The binder covered a patch of a DUF5615 domain-containing protein from Caulobacteraceae where an exposed strand runs beside a helix. Nonpolar side chains line this surface, with glutamates and arginines among and around them. All structures and outcomes described here came from computation, and none was measured in an experiment.

Target sequence: MKFLVDAQLPPSLAQWLRGKGHEADHVISVAALDAPDAVIWDLAIQNDYVIVTKDRDFVEWARSRRPRARIVWVRLGNMRREVLEARMDQAWPELERALASLVSVIEVGR

Starting binder sequence: QIDITIDIDDDGNFDKERIGREAVRQLEEQLGVEVEEVVDVRREEDGEIEVWVRLKVISIYFYLLPQ

Structure prediction before any mutation:
Amino acid sequence: MKFLVDAQLPPSLAQWLRGKGHEADHVISVAALDAPDAVIWDLAIQNDYVIVTKDRDFVEWARSRRPRARIVWVRLGNMRREVLEARMDQAWPELERALASLVSVIEVGR
Amino acid sequence: QIDITIDIDDDGNFDKERIGREAVRQLEEQLGVEVEEVVDVRREEDGEIEVWVRLKVISIYFYLLPQ
């Protein structure tokens, strides 16, 4: 699968996803760091990215827009990179199974 | 790929509890996960059904079209 990690998340999260055997880009490598959310959404639709984001707006768009991008919604708050990766590792068994399905939004945390 | 289908052709009645139970049954069978809670089931304007469930560590939202 191919992931697009949003600007509010660290580039190392894209590396973490690659370590899981997936393709992943951080938004800085494929667009401007300050790209509007609409540009990110269109990019994901056009290139079949799963969007990895902290932003609730993408979740609301997945509810209302057709076609819809798939979303990994990270609700873990502010934390150091290493702690974020540990929490993502903890979620990974369920996250990986959900990604193999029709699931539109996966919420990590809370 | 995982394919979840729910029969809702029942005289227009939208039975959230039956739809939720059937969606959970199919999701658990196909993904090999355990669902802890059905948070919401709602019918969207275009006829799609949104199902929101909580697992052990994550929550997931998924969408079905009625048959």

The binder's third strand, from Ile58 to Tyr63, paired with the target strand around Ser104 to Glu107, and the loop leading into it lay against the target helix at Glu94. Each variant was made from the working design, meaning the best one so far, and compared with it.

## Asparagine at position 55

The first variant had asparagine in place of Leu55, a binder loop residue that rested against the target's Glu94. The predicted effect on binding was a loss. No reliable bound arrangement emerged, so the new contacts were unknown. Leucine may have covered the nonpolar stem of the glutamate, a job for which a shorter, polar amide is poorly suited.

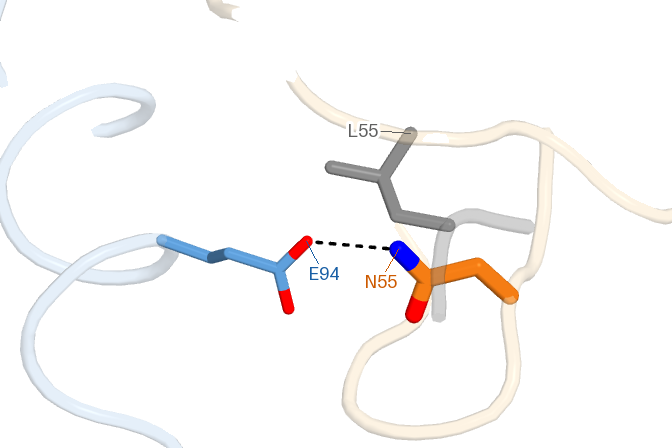
Asparagine (orange) in place of Leu55 (gray), with the target's Glu94 in blue. Here and below, any dashes link polar atoms that lie close in one sampled model; the discussion ignores those that don't recur across predictions.

## Histidine at position 58

Histidine went in place of Ile58, which touched the target's Glu94 and Ile106 and hydrogen-bonded to Glu94 through its backbone. With this substitution, the binder was expected to bind far less tightly. It could not be placed on the target with confidence. A flat, polar ring probably fitted badly where a branched hydrocarbon had sat between helix and strand.

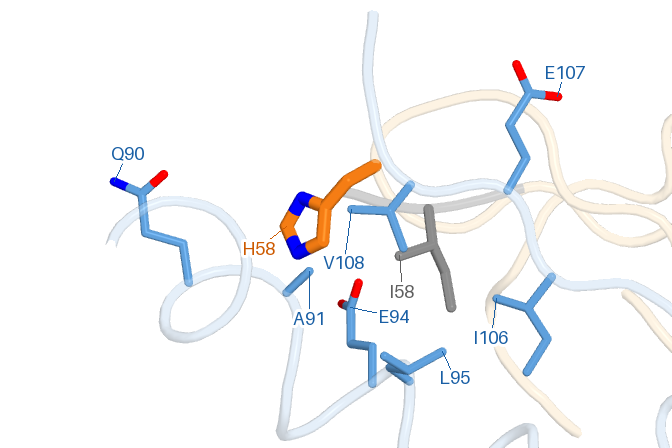
Histidine in place of Ile58, among target residues including Glu94, Leu95, Ile106 and Val108.

## Alanine at position 55

Alanine in place of Leu55 cut the side chain lying on the target's Glu94 down to a methyl group. Compared with the working design, it was predicted to reduce affinity sharply. The modelled complex was too uncertain to inspect, but the result suggested that nonpolar character without leucine's reach was insufficient.

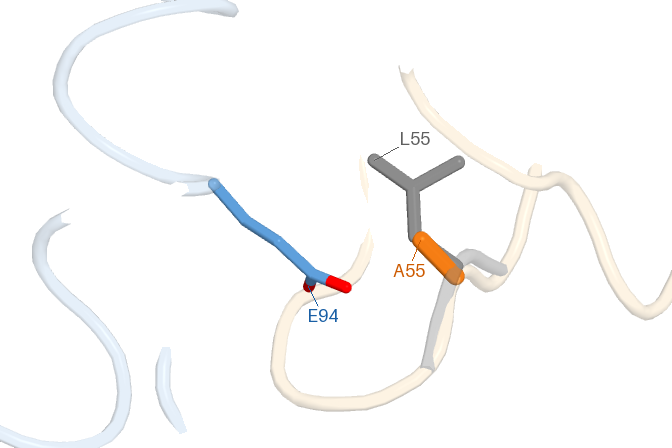
Alanine in place of Leu55, beside the target's Glu94.

## Glutamine at position 63

Glutamine in place of Tyr63 removed a ring that leaned on the target's Arg68 and Ser104. Modelling indicated essentially unaltered binding. The glutamine hydrogen-bonded to Arg68, while the binder's Asp46 lost its salt bridge to the target's Arg66. These changes may have offset one another, and the working design kept its tyrosine.

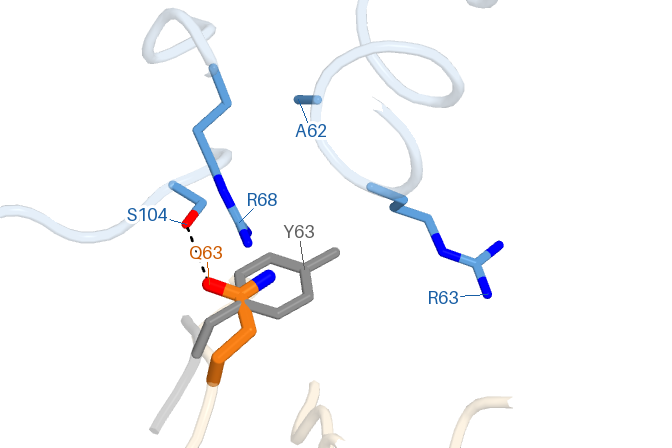
Glutamine in place of Tyr63, with the target's Ala62, Arg63, Arg68 and Ser104.

## Histidine at position 55

Histidine in place of Leu55 offered the target's Glu94 a ring as its neighbor. The computed verdict was a loss of binding, with no dependable structure to explain it. Taken with asparagine and alanine, this suggested that the position needed both bulk and hydrocarbon character.

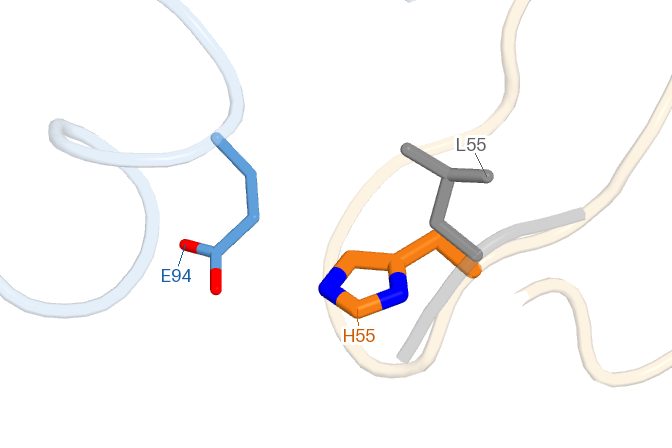
Histidine in place of Leu55, next to the target's Glu94.

## Aspartate at position 62

This variant carried aspartate in place of Phe62, a third-strand residue in contact with the target's Val103. The binder was expected to hold less tightly, and its position on the target was uncertain. A small, charged group prefers water to a valine, so the likely cost was the loss of a hydrophobic contact.

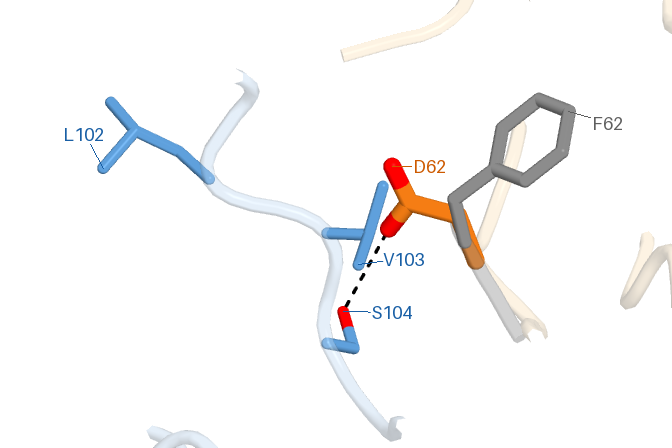
Aspartate in place of Phe62, with the target's Leu102, Val103 and Ser104.

## Tyrosine at position 57

Tyrosine went in place of Val57, a loop residue that touched the target's Ala91 and Glu94 and made a backbone hydrogen bond to the latter. The substitution was predicted to enhance affinity, and it entered the working design.

Tyrosine kept those contacts, reached the target's Gln90, and formed a backbone-to-backbone hydrogen bond with its Gly109. The binder's Ile58 also gained contact with the target's Val108. The larger side chain probably covered more of the helix and helped settle the adjoining backbone against the target.

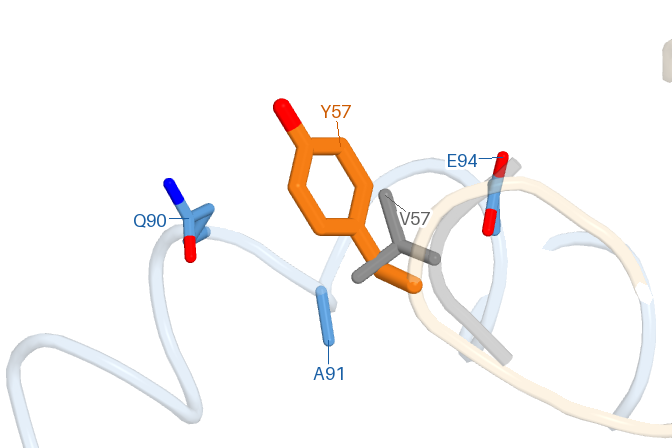
Tyrosine in place of Val57, with the target's Gln90, Ala91 and Glu94.

## Lysine at position 54

Lysine in place of Arg54 altered a second-strand residue that sat near a like charge, the target's Arg110. Modelled binding was about the same, so arginine stayed. Lysine made no consistent contact with the target. It is also positive, and any relief from repulsion was apparently too small to matter.

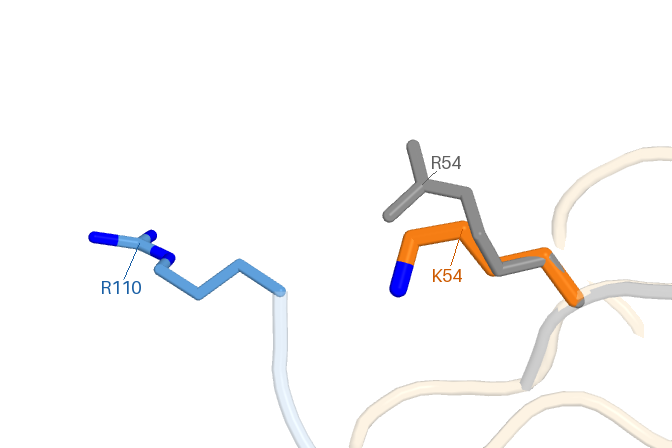
Lysine in place of Arg54, with the target's Arg110.

## Arginine at position 58

Arginine was tried in place of Ile58, which now nestled against the target's Val108 as well as Glu94 and Ile106. The prediction was a large loss of binding, and no trustworthy complex was obtained. Although Glu94 offered an opposite charge, the site was largely nonpolar. As with histidine, burying a polar group there was probably costly.

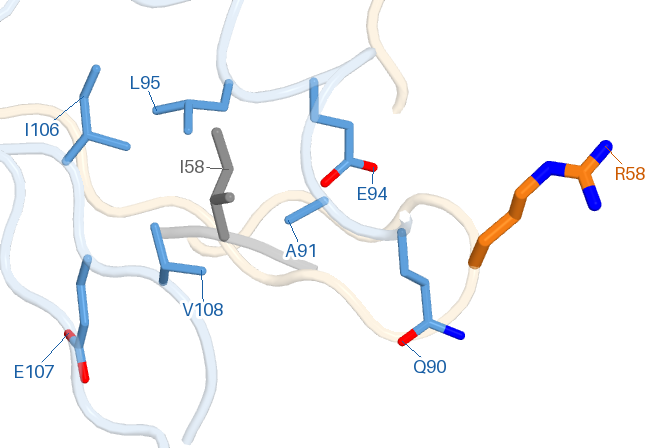
Arginine in place of Ile58, with the variant overlaid on the earlier design's pose among target residues including Glu94, Ile106 and Val108.

## Leucine at position 32

Leucine in place of Gly32 added a side chain to a loop residue whose backbone hydrogen-bonded to the target's Arg97. The binder was expected to bind about as tightly as before, and glycine was retained. The hydrogen bond survived and leucine added no contact, consistent with an interaction that depended on the main chain.

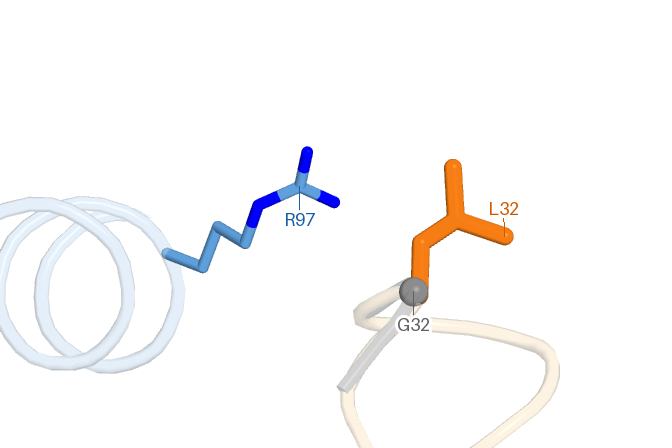
Leucine in place of Gly32, near the target's Arg97.

## Glutamine at position 2

Glutamine went in place of Ile2, which lay against the target's Ser101. This was predicted to roughly preserve affinity, and it was not carried forward. Glutamine only grazed the target's Ala100, Ser101 and Leu102, but the binder's Ile4 came into contact with Ser101, perhaps making up the difference.

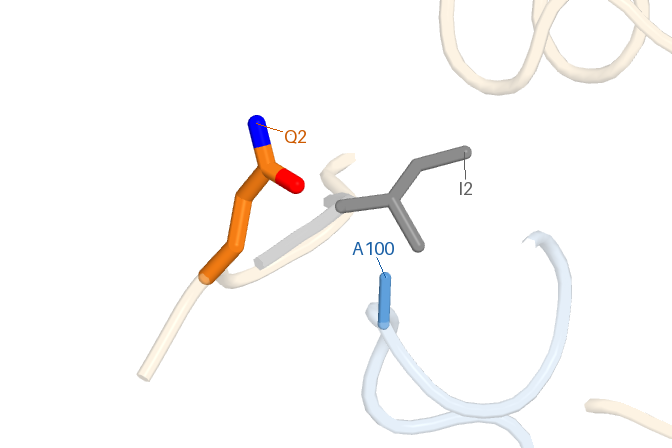
Glutamine in place of Ile2, with the old binder overlaid on the new pose near the target's Ala100.

## Glutamate at position 46

Glutamate in place of Asp46 lengthened a loop side chain that formed a salt bridge with the target's Arg66. The calculations showed little change in binding, and aspartate remained. Glutamate found no lasting partner, which suggested that this bridge contributed little, as is common for ion pairs exposed to water.

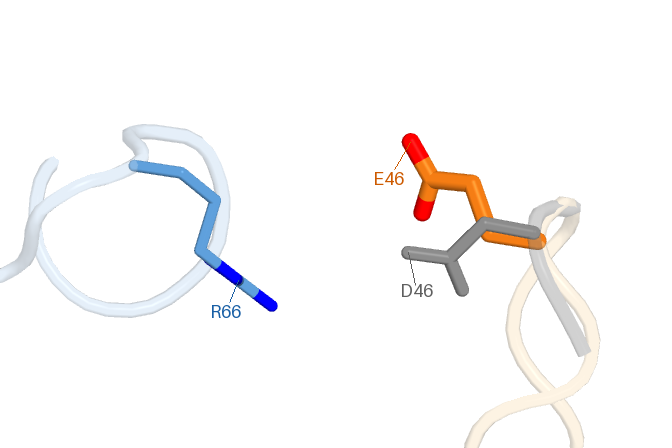
Glutamate in place of Asp46, with the target's Arg66.

## Tyrosine at position 56

The next variant had tyrosine in place of Lys56, whose backbone hydrogen-bonded to the target's Glu94. The predicted result was no appreciable change in binding, so lysine was kept. Tyrosine made the same bond and nothing more. Unlike the ring at neighboring position 57, it apparently had no target surface to lie on.

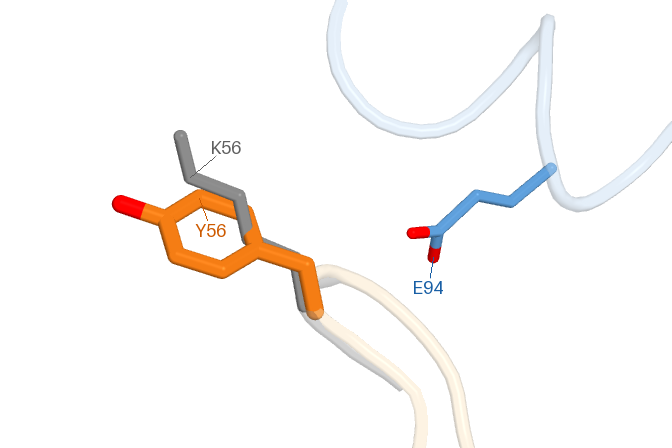
Tyrosine in place of Lys56, beside the target's Glu94.

## Asparagine at position 59

Asparagine went in place of Ser59, which touched the target's Glu107 and paired with its backbone. The binder was expected to hold about as tightly, and the working design did not change. Asparagine kept both interactions and added a hydrogen bond to Glu107. That bond may only have repaid the cost of separating both groups from water.

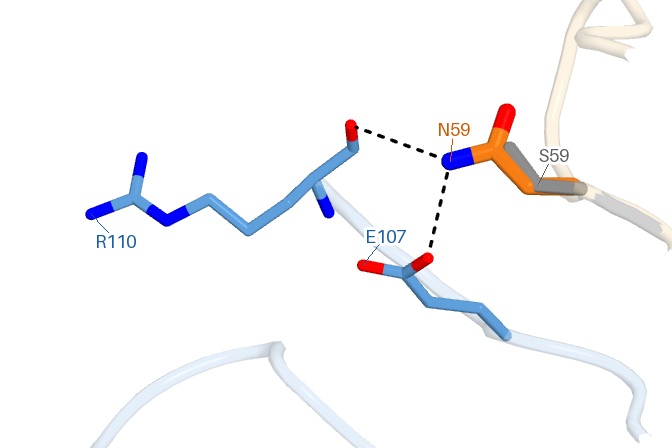
Asparagine in place of Ser59, with the target's Glu107 and Arg110.

## Glutamate at position 55

Glutamate in place of Leu55 put an acid where leucine had rested on the target's Glu94. Relative to the working design, it was predicted to reduce affinity greatly. The two negative charges lay close together, and the binder's Gly32 lost its hydrogen bond to the target's Arg97, although its Glu36 gained a salt bridge to the target's Arg110. Repulsion probably compounded the loss of leucine's nonpolar bulk.

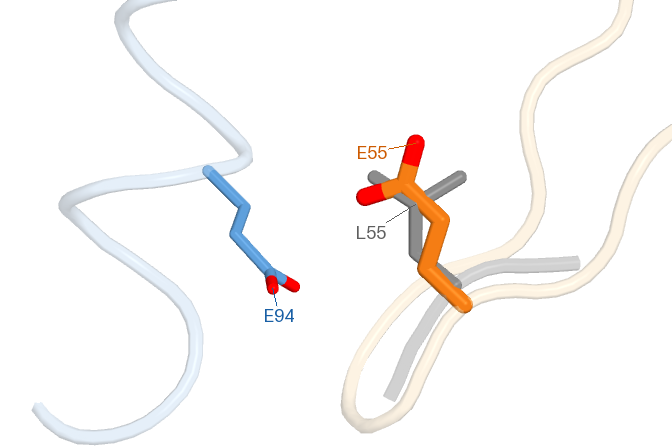
Glutamate in place of Leu55, next to the target's Glu94.

## Leucine at position 61

Leucine went in place of Tyr61, which lay against the target's Arg63 and Val105, hydrogen-bonded to Arg63 and Ser104, and paired with the backbone of Ser104 and Val105. Modelling indicated greatly improved binding, and this variant became the working design.

Leucine preserved the strand pairing and the packing against Arg63 and Val105 while giving up the other hydrogen bonds. The contacts alone did not explain so large a gain, though a more compact side chain may have fitted with less strain.

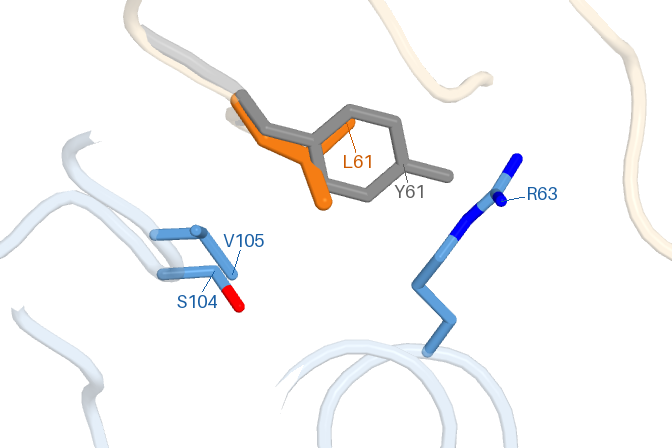
Leucine in place of Tyr61, with the target's Arg63, Ser104 and Val105.

## The resulting design and the target's preferences

The best design carried tyrosine in place of Val57 and leucine in place of Tyr61. It was predicted to bind far better than the starting binder, with a confidently modelled interface.

Final binder sequence: QIDITIDIDDDGNFDKERIGREAVRQLEEQLGVEVEEVVDVRREEDGEIEVWVRLKYISILFYLLPQ

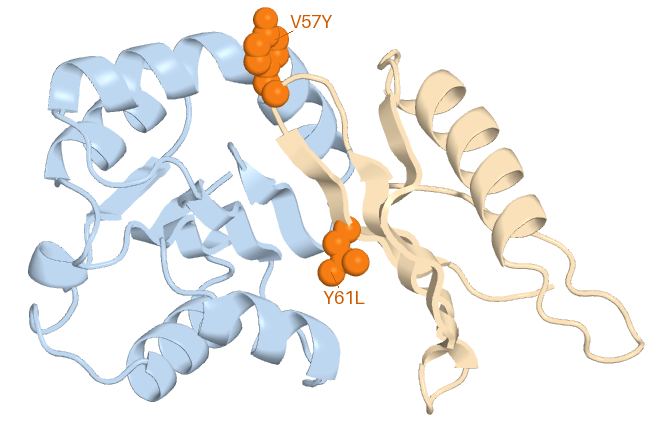
The whole final complex, with the target in pale blue, the binder in pale orange, and the binder's Tyr57 and Leu61 side chains as orange spheres.

The predictions favored a binder that paired its backbone with the target strand through positions 59 and 61 and surrounded that pairing with well-fitted, largely nonpolar side chains. Toward the target helix, this meant leucine at 55 against Glu94, tyrosine at 57 reaching Gln90 and Ala91, and isoleucine at 58 against Ile106 and Val108. Farther along, it meant leucine at 61 on the target's Arg63 and Val105, and phenylalanine at 62 on its Val103.

Binder positions 2, 32, 46, 54, 56, 59 and 63 each tolerated the one substitution tried, and the new hydrogen bonds at 59 and 63 brought no net predicted benefit. The changes to avoid, according to the models, were shrinking Leu55 and placing polar or charged groups at 55, 58 or 62, including an acid beside the target's Glu94.